Client: The target is a SUF system NifU family Fe-S cluster assembly protein from Cyanophyceae.

Target sequence: MNTQNHLRNLQHQTILERAKYPQNRGKTNPIDRYQIGDNPLCGDRIELTIKFSQTKQIIEDIKFQGKGCVLTIASADLMAEILLGKTREEALEITEKFRQMLKGEISLSDNLPKLNIFQGVSQFPIRIKCVLLSWHTLKTALESPN

Starting antibody Fv: VH: EVQLVESGGGLVQPGKSLKLSCEASGFDFESSVMHWVRQAPGRGLESVAYITSDSDNIKYADAVKGRFTVSRDNAKNLLFLQMNILKSEDTAMYYCARNDNDILYWGQGTMVTVSS VL: DIQMTQSPSSLPASLGDRVTINCQASQDLLLLLNWYQQKPGKAPKLLIYYADRLADGVPSRFSGSGSGRDSSFTISSLESEDIGSYYCQQSSTLPVTFGPGTKLEIK

Backbone model:
């Protein structure tokens, strides 16, 4: 059994586990932002809620609800975990780096190693849309007027 | 209870047309990607067509492209397959299938026989 | 389109045997692979989803595994009601595609 097949299997099992037992499903309290995202190619629909710090510069909580494939749900859950405590600008930077990695434009750096579980997704354009749904929904929410 | 009921199969002559229907119930049809899958007698399963929930993405197997048209009526929970210029190699059981979380759920099928 | 192969194409076996069917894809499936049983004249029935998850109501003698492009399906102890055809099916991209099938027969 070679090491690459073992790593790939662990990455796929991590995706399935996050989709089965997401830690960030729900709604924030309070709801400072609300945004819906849709992906008709997979029949996915998510709702994001965001809680900001008192200064509105830091993401204090992200929760999601809705339906999606295992990739969509796992990505939304991981996004909520990674972006916790980030500034709005940092969240947008991480989103753009992840988008570029999935499209094959860059390699992910060591400072975002949790997102490597999606490295195989780049070979499936339809699945790139599934993985990015929550991240695009967040981007829309953060770019909305105050 | 989830149900998919195909109808419209039968015996037709080569070159003729037939329209299959699939009536769906017990699930959110309008948000589902839907499929037609066929199986020739004694042979394996073959994707014929799929249509996304909004009908914006449709694809056909090469063997039926230009002859078959898939469509849906989300208000009535109906999926259709219009089959034109039928050939003997189109003889098969035709299944309606729902995609739910990347798993296919099947109707019982309707038999299409194309024979002179 | 993702090409799927399956071996063996025909599998005669005795009651109580351990039976394994293999499935290969032309590219990594991200574990989005399902196994179906089909009895003559019936629609396919889901047995295994996401490579290794047992569908509700399916006996525990059935199992699956997957890694990258390769997947397998196992019946730990063959029973007479297991006669039928078995298909792997990928859902990683559209169109969905199927293995050519394995016809399982009891000797």
């Amino acid at each position: 059994m070679n090491t690459q097949n073992h790593l790939r299997n662990l990455q796929h099992q991590t995706i399935l586990e996050r989709a089965k037992y997401p830690q960030n499903r729900g709604k924030t309290n309070p709801i400072d932002r609300y945004q819906i995202g849709d992906n008709p190619l997979c029949g996915d629909r998510i709702e994001l809620t965001i809680k900001f710090s008192q200064t509105k510069q830091i993401i204090e909580d992200i929760k999601f609800q809705g339906k999606g494939c295992v990739l969509t749900i796992a990505s939304a859950d991981l996004m909520a975990e990674i972006l916790l405590g980030k500034t709005r600008e940092e969240a947008l930077e991480i989103t753009e780096k992840f988008r570029q990695m999935l499209k094959g434009e860059i390699s992910l750096s060591d400072n975002l190693p949790k997102l490597n579980i999606f490295q195989g997704v780049s070979q499936f354009p339809i699945r790139i849309k599934c993985v990015l749904l929550s991240w695009h929904t967040l981007k829309t929410a953060l770019e909305s007027p105050n | 209870e989830v149900q998919l009921v195909e109808s419209g199969g039968g015996l037709v002559q080569p070159g003729k047309s037939l329209k299959l229907s699939c009536e769906a119930s017990g699930f959110d049809f309008e948000s589902s990607v839907m499929h037609w899958v066929r199986q020739a007698p004694g042979r394996g399963l073959e994707s014929v067509a799929y249509i996304t929930s909004d009908s914006d993405n449709i694809k056909y197997a090469d063997a039926v492209k230009g002859r078959f048209t898939v469509s849906r009526d989300n208000a009535k929970n109906l999926l259709f397959l219009q089959m034109n210029i039928l050939k003997s190699e189109d003889t098969a059981m035709y299944y309606c299938a729902r995609n739910d979380n990347d798993i296919l759920y099947w109707g019982q099928g309707t038999m299409v026989t194309v024979s002179s | 389109d993702i090409q799927m192969t399956q071996s063996p194409s025909s599998l005669p076996a005795s009651l109580g045997d351990r039976v394994t069917i293999n499935c290969q894809a032309s590219q990594d499936l991200l574990l989005l692979l399902n196994w179906y049983q089909q009895k003559p004249g019936k629609a396919p029935k889901l047995l295994i989803y996401y490579a290794d998850r047992l569908a509700d109501g399916v006996p525990s003698r059935f199992s699956g595994s997957g890694s990258g492009r390769d997947s397998s399906f196992t019946i730990s102890s063959l029973e007479s009601e297991d006669i039928g055809s078995y298909y792997c099916q990928q859902s990683s991209t559209l169109p969905v595609t199927f293995g050519p099938g394995t016809k399982l027969e009891i000797k």

Consultant: All structures and binding effects here are predictions from computer-built interfaces, not measurements.

Client: The first trial is H:D54→P/L:L30→S, numbered sequentially along the heavy (H:) and light (L:) chains, with target residues unprefixed. H:D54 rests against P40, and L:L30 against H12, G120, V121 and F124. What happens?

Consultant: The pair is predicted to be severely damaging, and no reliable bound arrangement emerges. Serine probably cannot fill leucine's largely nonpolar site, and proline may distort CDR-H2. The starting design remains the reference.

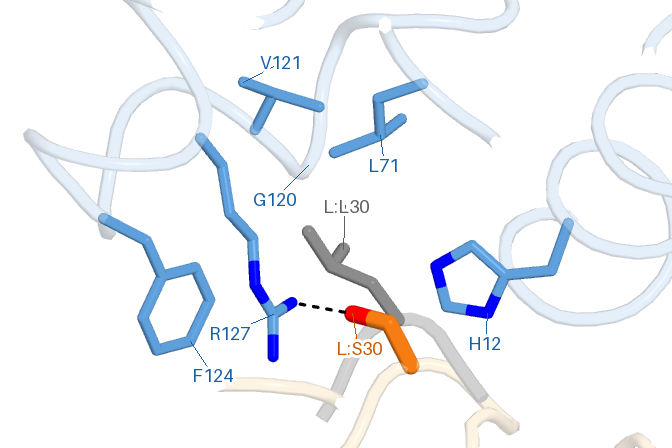
L:L30→S beside H12, G120, V121 and F124, with the old side chain gray, the new one orange and target residues blue. In every panel, a dashed line is a polar contact in that particular model; the text goes by what most predictions agree on, which may be fewer bonds.

Client: What about L:L32→F/L:D52→Y? The leucine grazes V70, L71 and R127, while the aspartate hydrogen-bonds to Q13.

Consultant: This is predicted to be tolerated, without gain, so the reference stays. L:F32 meets those three neighbours more fully. L:Y52 lies against N9, H12 and Q13, hydrogen-bonding to H12. Meanwhile F124 gains L:D28 but loses L:I2, L:Q27 and L:T93, which may cancel any benefit.

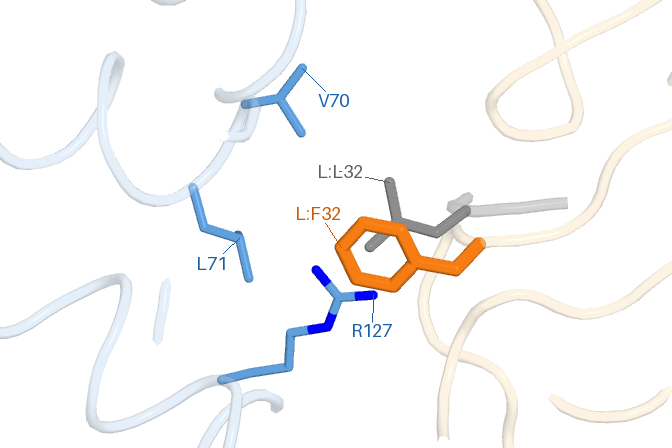
L:L32→F with target residues V70, L71 and R127.

Client: And H:D102→P/L:D52→R? H:D102, in CDR-H3, forms a salt bridge with R127, and L:D52 bonds to Q13.

Consultant: These edits are predicted to impair binding greatly, leaving no trustworthy pose. Proline removes the charge facing R127 and constrains the loop, a plausible cause, though this trial cannot separate the edits.

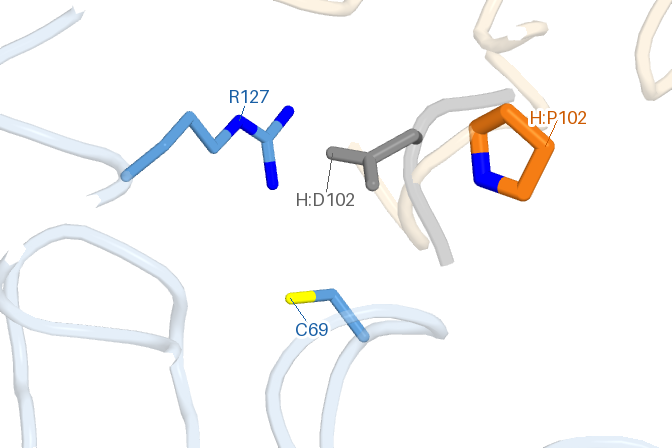
H:D102→P laid onto the reference pose, near C69 and R127.

Client: L:Y50→V/L:R53→M alters CDR-L2. The tyrosine touches L16 and V70; the arginine touches L16 and sits near K20, another positive charge.

Consultant: The combination is predicted to be damaging and is dropped. L:V50 keeps L16 but misses V70, L:M53 trades L16 for K20, and L:L30 loses H12. Reduced packing seems to outweigh any relief from charge repulsion.

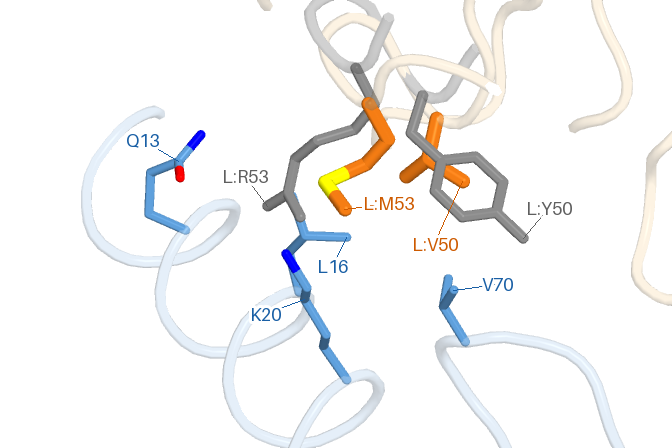
L:Y50→V/L:R53→M among Q13, L16, K20 and V70.

Client: How does H:D102→N/L:T93→K fare? The aspartate pairs with R127, and the threonine contacts F124.

Consultant: It is predicted to be highly damaging, with no dependable pose. Asparagine keeps roughly aspartate's shape without its charge, which suggests the salt bridge matters. However, a lysine beside F124 could also be responsible.

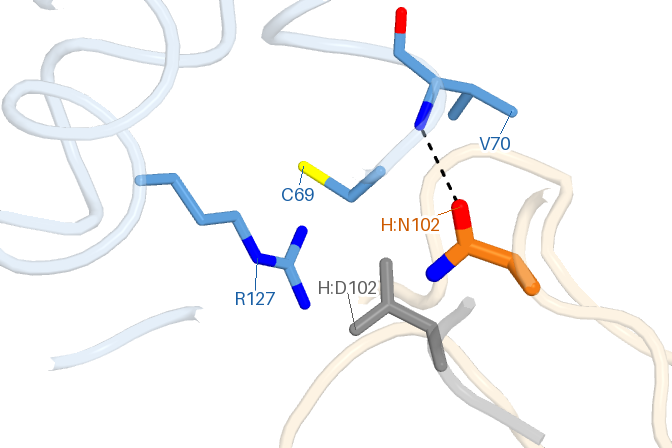
H:D102→N alongside C69, V70 and R127.

Client: Consider L:D52→L/L:S92→F. L:D52 bonds to Q13, while L:S92 touches F124 and hydrogen-bonds to R127 through its own backbone.

Consultant: Together they are predicted to impair binding. L:F92 merely retains serine's partners, and L:L52 touches Q13 without the hydrogen bond. L:L32 gains V70, but L:L30 loses G120 and L:I2 loses F124. The added ring may be nudging its neighbours aside.

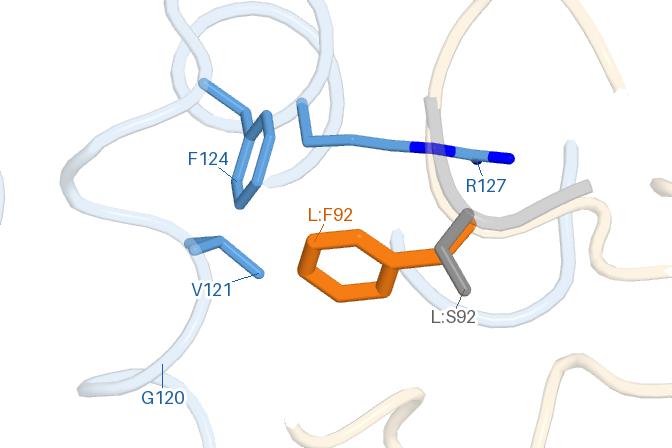
L:S92→F near G120, V121, F124 and R127.

Client: In L:L30→Y/L:S91→G, the leucine starts among H12, G120, V121 and F124, and the serine's backbone bonds to R127. What follows?

Consultant: The effect is predicted to be very damaging, and the antibody cannot be placed with confidence. Tyrosine may be too bulky for the site, while glycine could loosen CDR-L3.

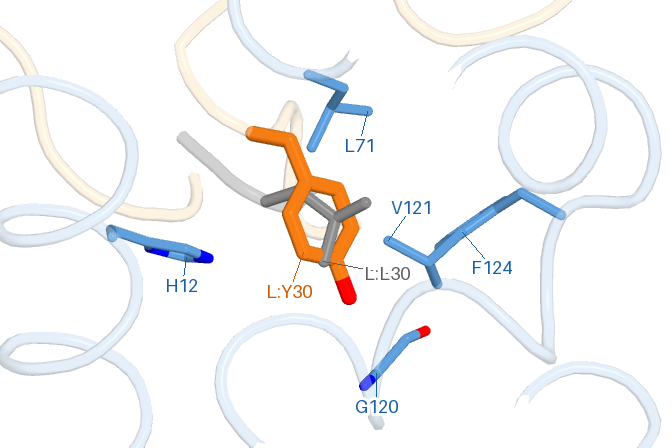
L:L30→Y amid H12, L71, G120, V121 and F124.

Client: H:S53→T/H:I58→T alters CDR-H2. The serine only brushes P40, and the isoleucine has no lasting target contact.

Consultant: This is predicted to be advantageous and becomes the reference. H:T53 hydrogen-bonds to the backbone of P40, perhaps because its branched side chain holds the hydroxyl in place. H:T58 makes no steady contact, although an indirect contribution remains possible.

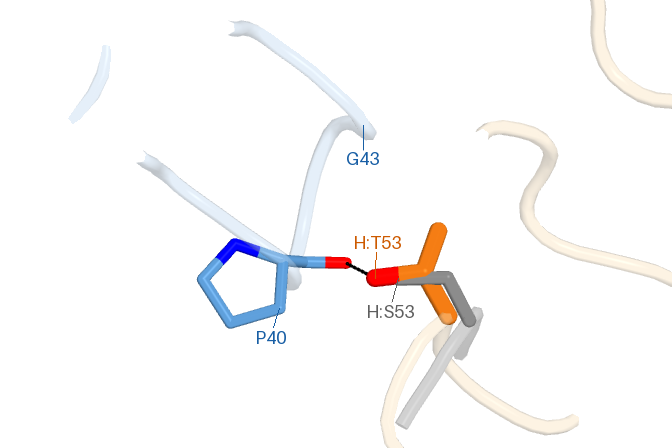
H:S53→T next to P40 and G43.

Client: What of H:T52→S/L:S92→N? H:T52 leans on L41; L:S92 has its F124 contact and backbone bond to R127.

Consultant: The pair is predicted to improve binding, so both edits join the reference. L:N92 keeps those interactions and adds a side-chain hydrogen bond to R127. H:S52 only skims P40 and L41, but H:Y50 now bonds to the L41 backbone. The smaller serine may make room for that, and either new bond could help.

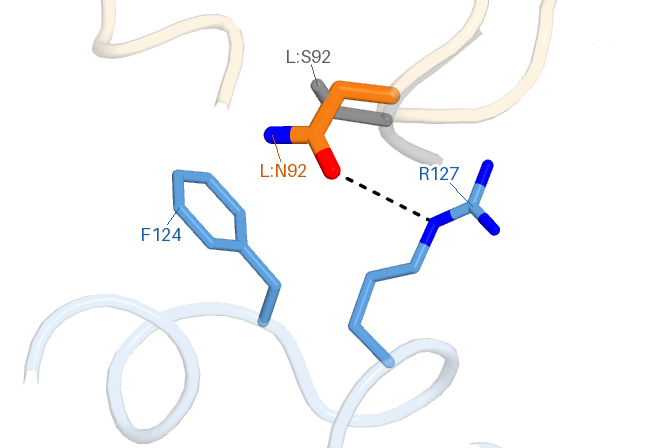
L:S92→N with F124 and R127.

Client: Then comes H:S52→I/L:Q27→I. The serine is in faint contact with P40 and L41, as is the glutamine with F124.

Consultant: These are predicted to impair binding severely, and no credible pose remains. Isoleucine may crowd the target's P40–L41 loop, where serine and threonine both fit, but the light-chain edit cannot be excluded.

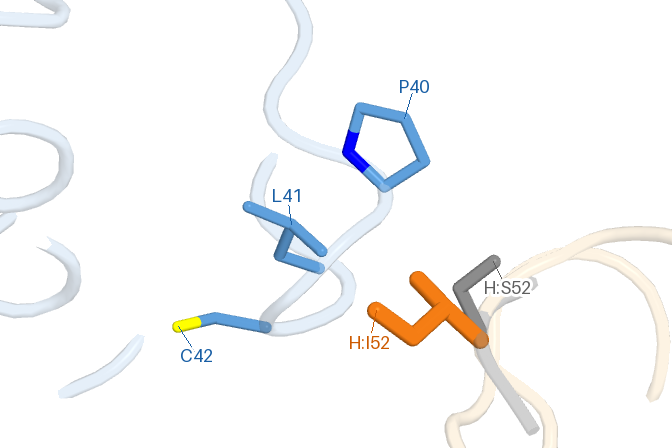
H:S52→I laid onto the reference pose, by P40, L41 and C42.

Client: And L:L32→F/L:D52→V? In this reference, L:L32 rests on R127 and L:D52 still bonds to Q13.

Consultant: Predicted binding is essentially unchanged, so the edits are tolerated but not kept. L:F32 adds V70 and L71, and L:L31 reaches V70. However, L:V52 gives up Q13 and hardly reaches L16, while L:L94 loses I126. Gains and losses apparently balance.

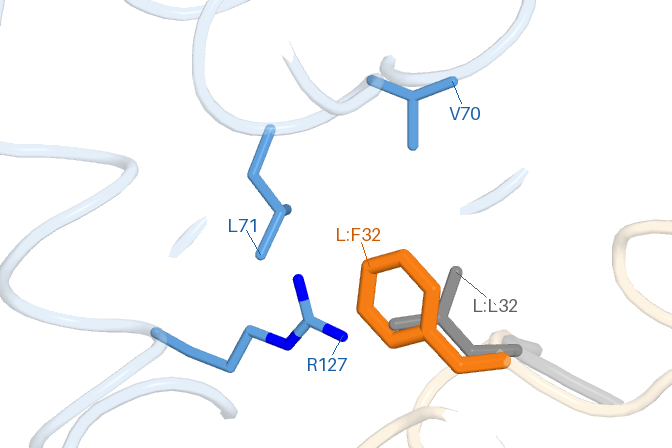
L:L32→F beside V70, L71 and R127.

Client: How about H:D100→E/L:D52→R? H:D100 has no consistent target partner, and L:D52 has its Q13 bond.

Consultant: This trial is predicted to be advantageous and gives a new reference. H:E100 forms a salt bridge with K67, probably thanks to its extra methylene. L:R52 hydrogen-bonds to N9 and lies against L16, which L:Y50 releases. Elsewhere, L:R53 bonds to the L16 backbone, H:D102 meets C69 and L:L30 meets L71. Neither edit earns sole credit, but arginine's fit here points toward proline as the problem in H:D102→P/L:D52→R.

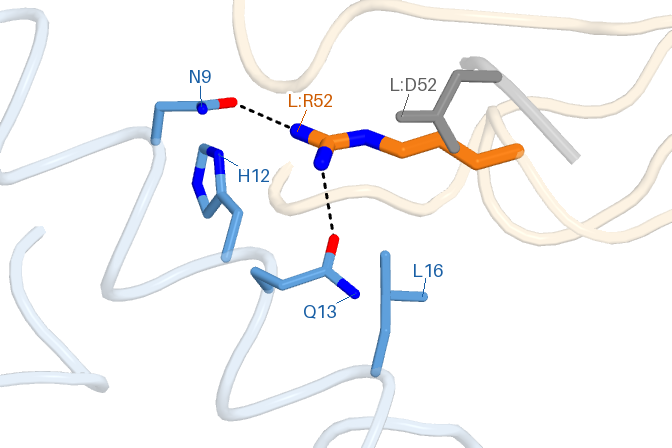
L:D52→R among N9, H12, Q13 and L16.

Client: Take L:L30→M/L:R53→K. L:L30 now contacts L71, G120, V121, F124 and R127. L:R53 touches L16 and K20, besides bonding to the L16 backbone.

Consultant: Though conservative, the edits are predicted to be damaging. L:M30 loses L71 and R127, and L:K53 keeps only its packing against L16. Leucine's branched shape and arginine's broad hydrogen-bonding tip may suit these sites better.

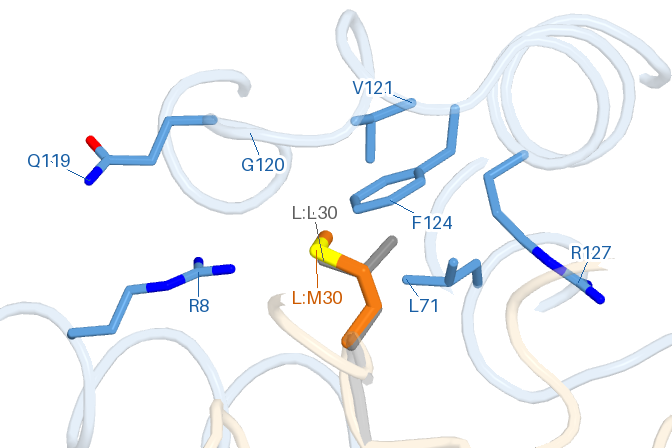
L:L30→M near L71, G120, V121, F124 and R127.

Client: What does H:N57→S/L:L30→Y do? The asparagine sits against L41, and the leucine against L71, G120, V121, F124 and R127.

Consultant: It is predicted to impair binding sharply. H:S57 scarcely reaches L41. L:Y30 contacts H12, V121 and F124 and bonds to the V121 backbone, but loses L71, G120 and R127. The H:T53 bond to P40 and the H:D102 contact with C69 also disappear, suggesting a shift across the interface.

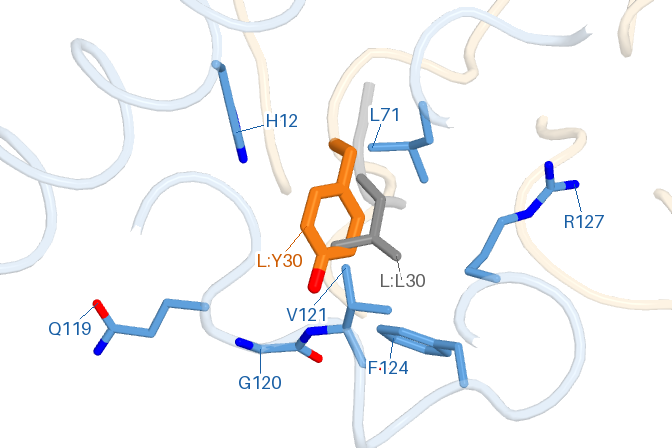
L:L30→Y with H12, L71, G120, V121, F124 and R127.

Client: Which design is best overall?

Consultant: The one carrying H:T52→S/H:S53→T/H:I58→T/H:D100→E/L:D52→R/L:S92→N. These edits are predicted to improve binding greatly over the start, with a confidently modelled interface.

Its sequence: VH: EVQLVESGGGLVQPGKSLKLSCEASGFDFESSVMHWVRQAPGRGLESVAYISTDSDNTKYADAVKGRFTVSRDNAKNLLFLQMNILKSEDTAMYYCARNENDILYWGQGTMVTVSS VL: DIQMTQSPSSLPASLGDRVTINCQASQDLLLLLNWYQQKPGKAPKLLIYYARRLADGVPSRFSGSGSGRDSSFTISSLESEDIGSYYCQQSNTLPVTFGPGTKLEIK

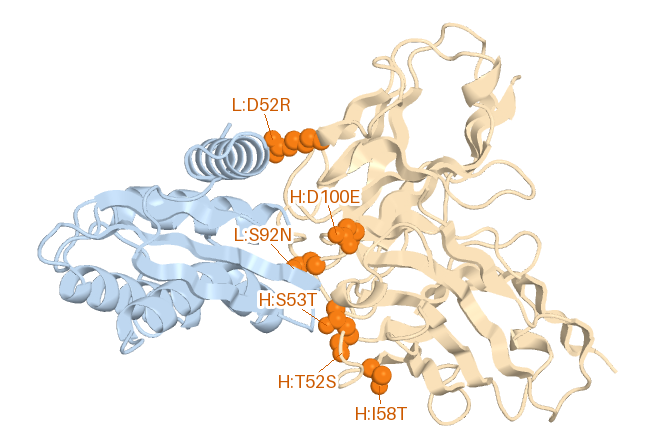
The whole final complex, with the target pale blue, the binder pale orange and side chains that differ from the start as orange spheres.

Client: So what does this target want from a binder?

Consultant: The predictions favor a nonpolar anchor supported by well-placed polar groups. Leucine at L:30 fits among L71, V121 and F124, while L:L31 covers H12, I15 and L16, and aromatic L:Y50 covers V70. The acidic H:D102 and H:E100 pair with R127 and K67, and L:N92 gives R127 another hydrogen bond. Small hydroxyl residues at H:52 and H:53 suit the P40–L41 loop, and arginines at L:52 and L:53 reach the helix bearing N9 and L16.

Because the edits come in pairs, individual preferences are inferences. Still, the predictions argue against replacing L:L30, neutralizing H:D102, shrinking L:Y50, or putting bulky hydrophobic residues at H:52 or L:92. Extra packing, as with L:F32, brings no evident gain when other contacts slip.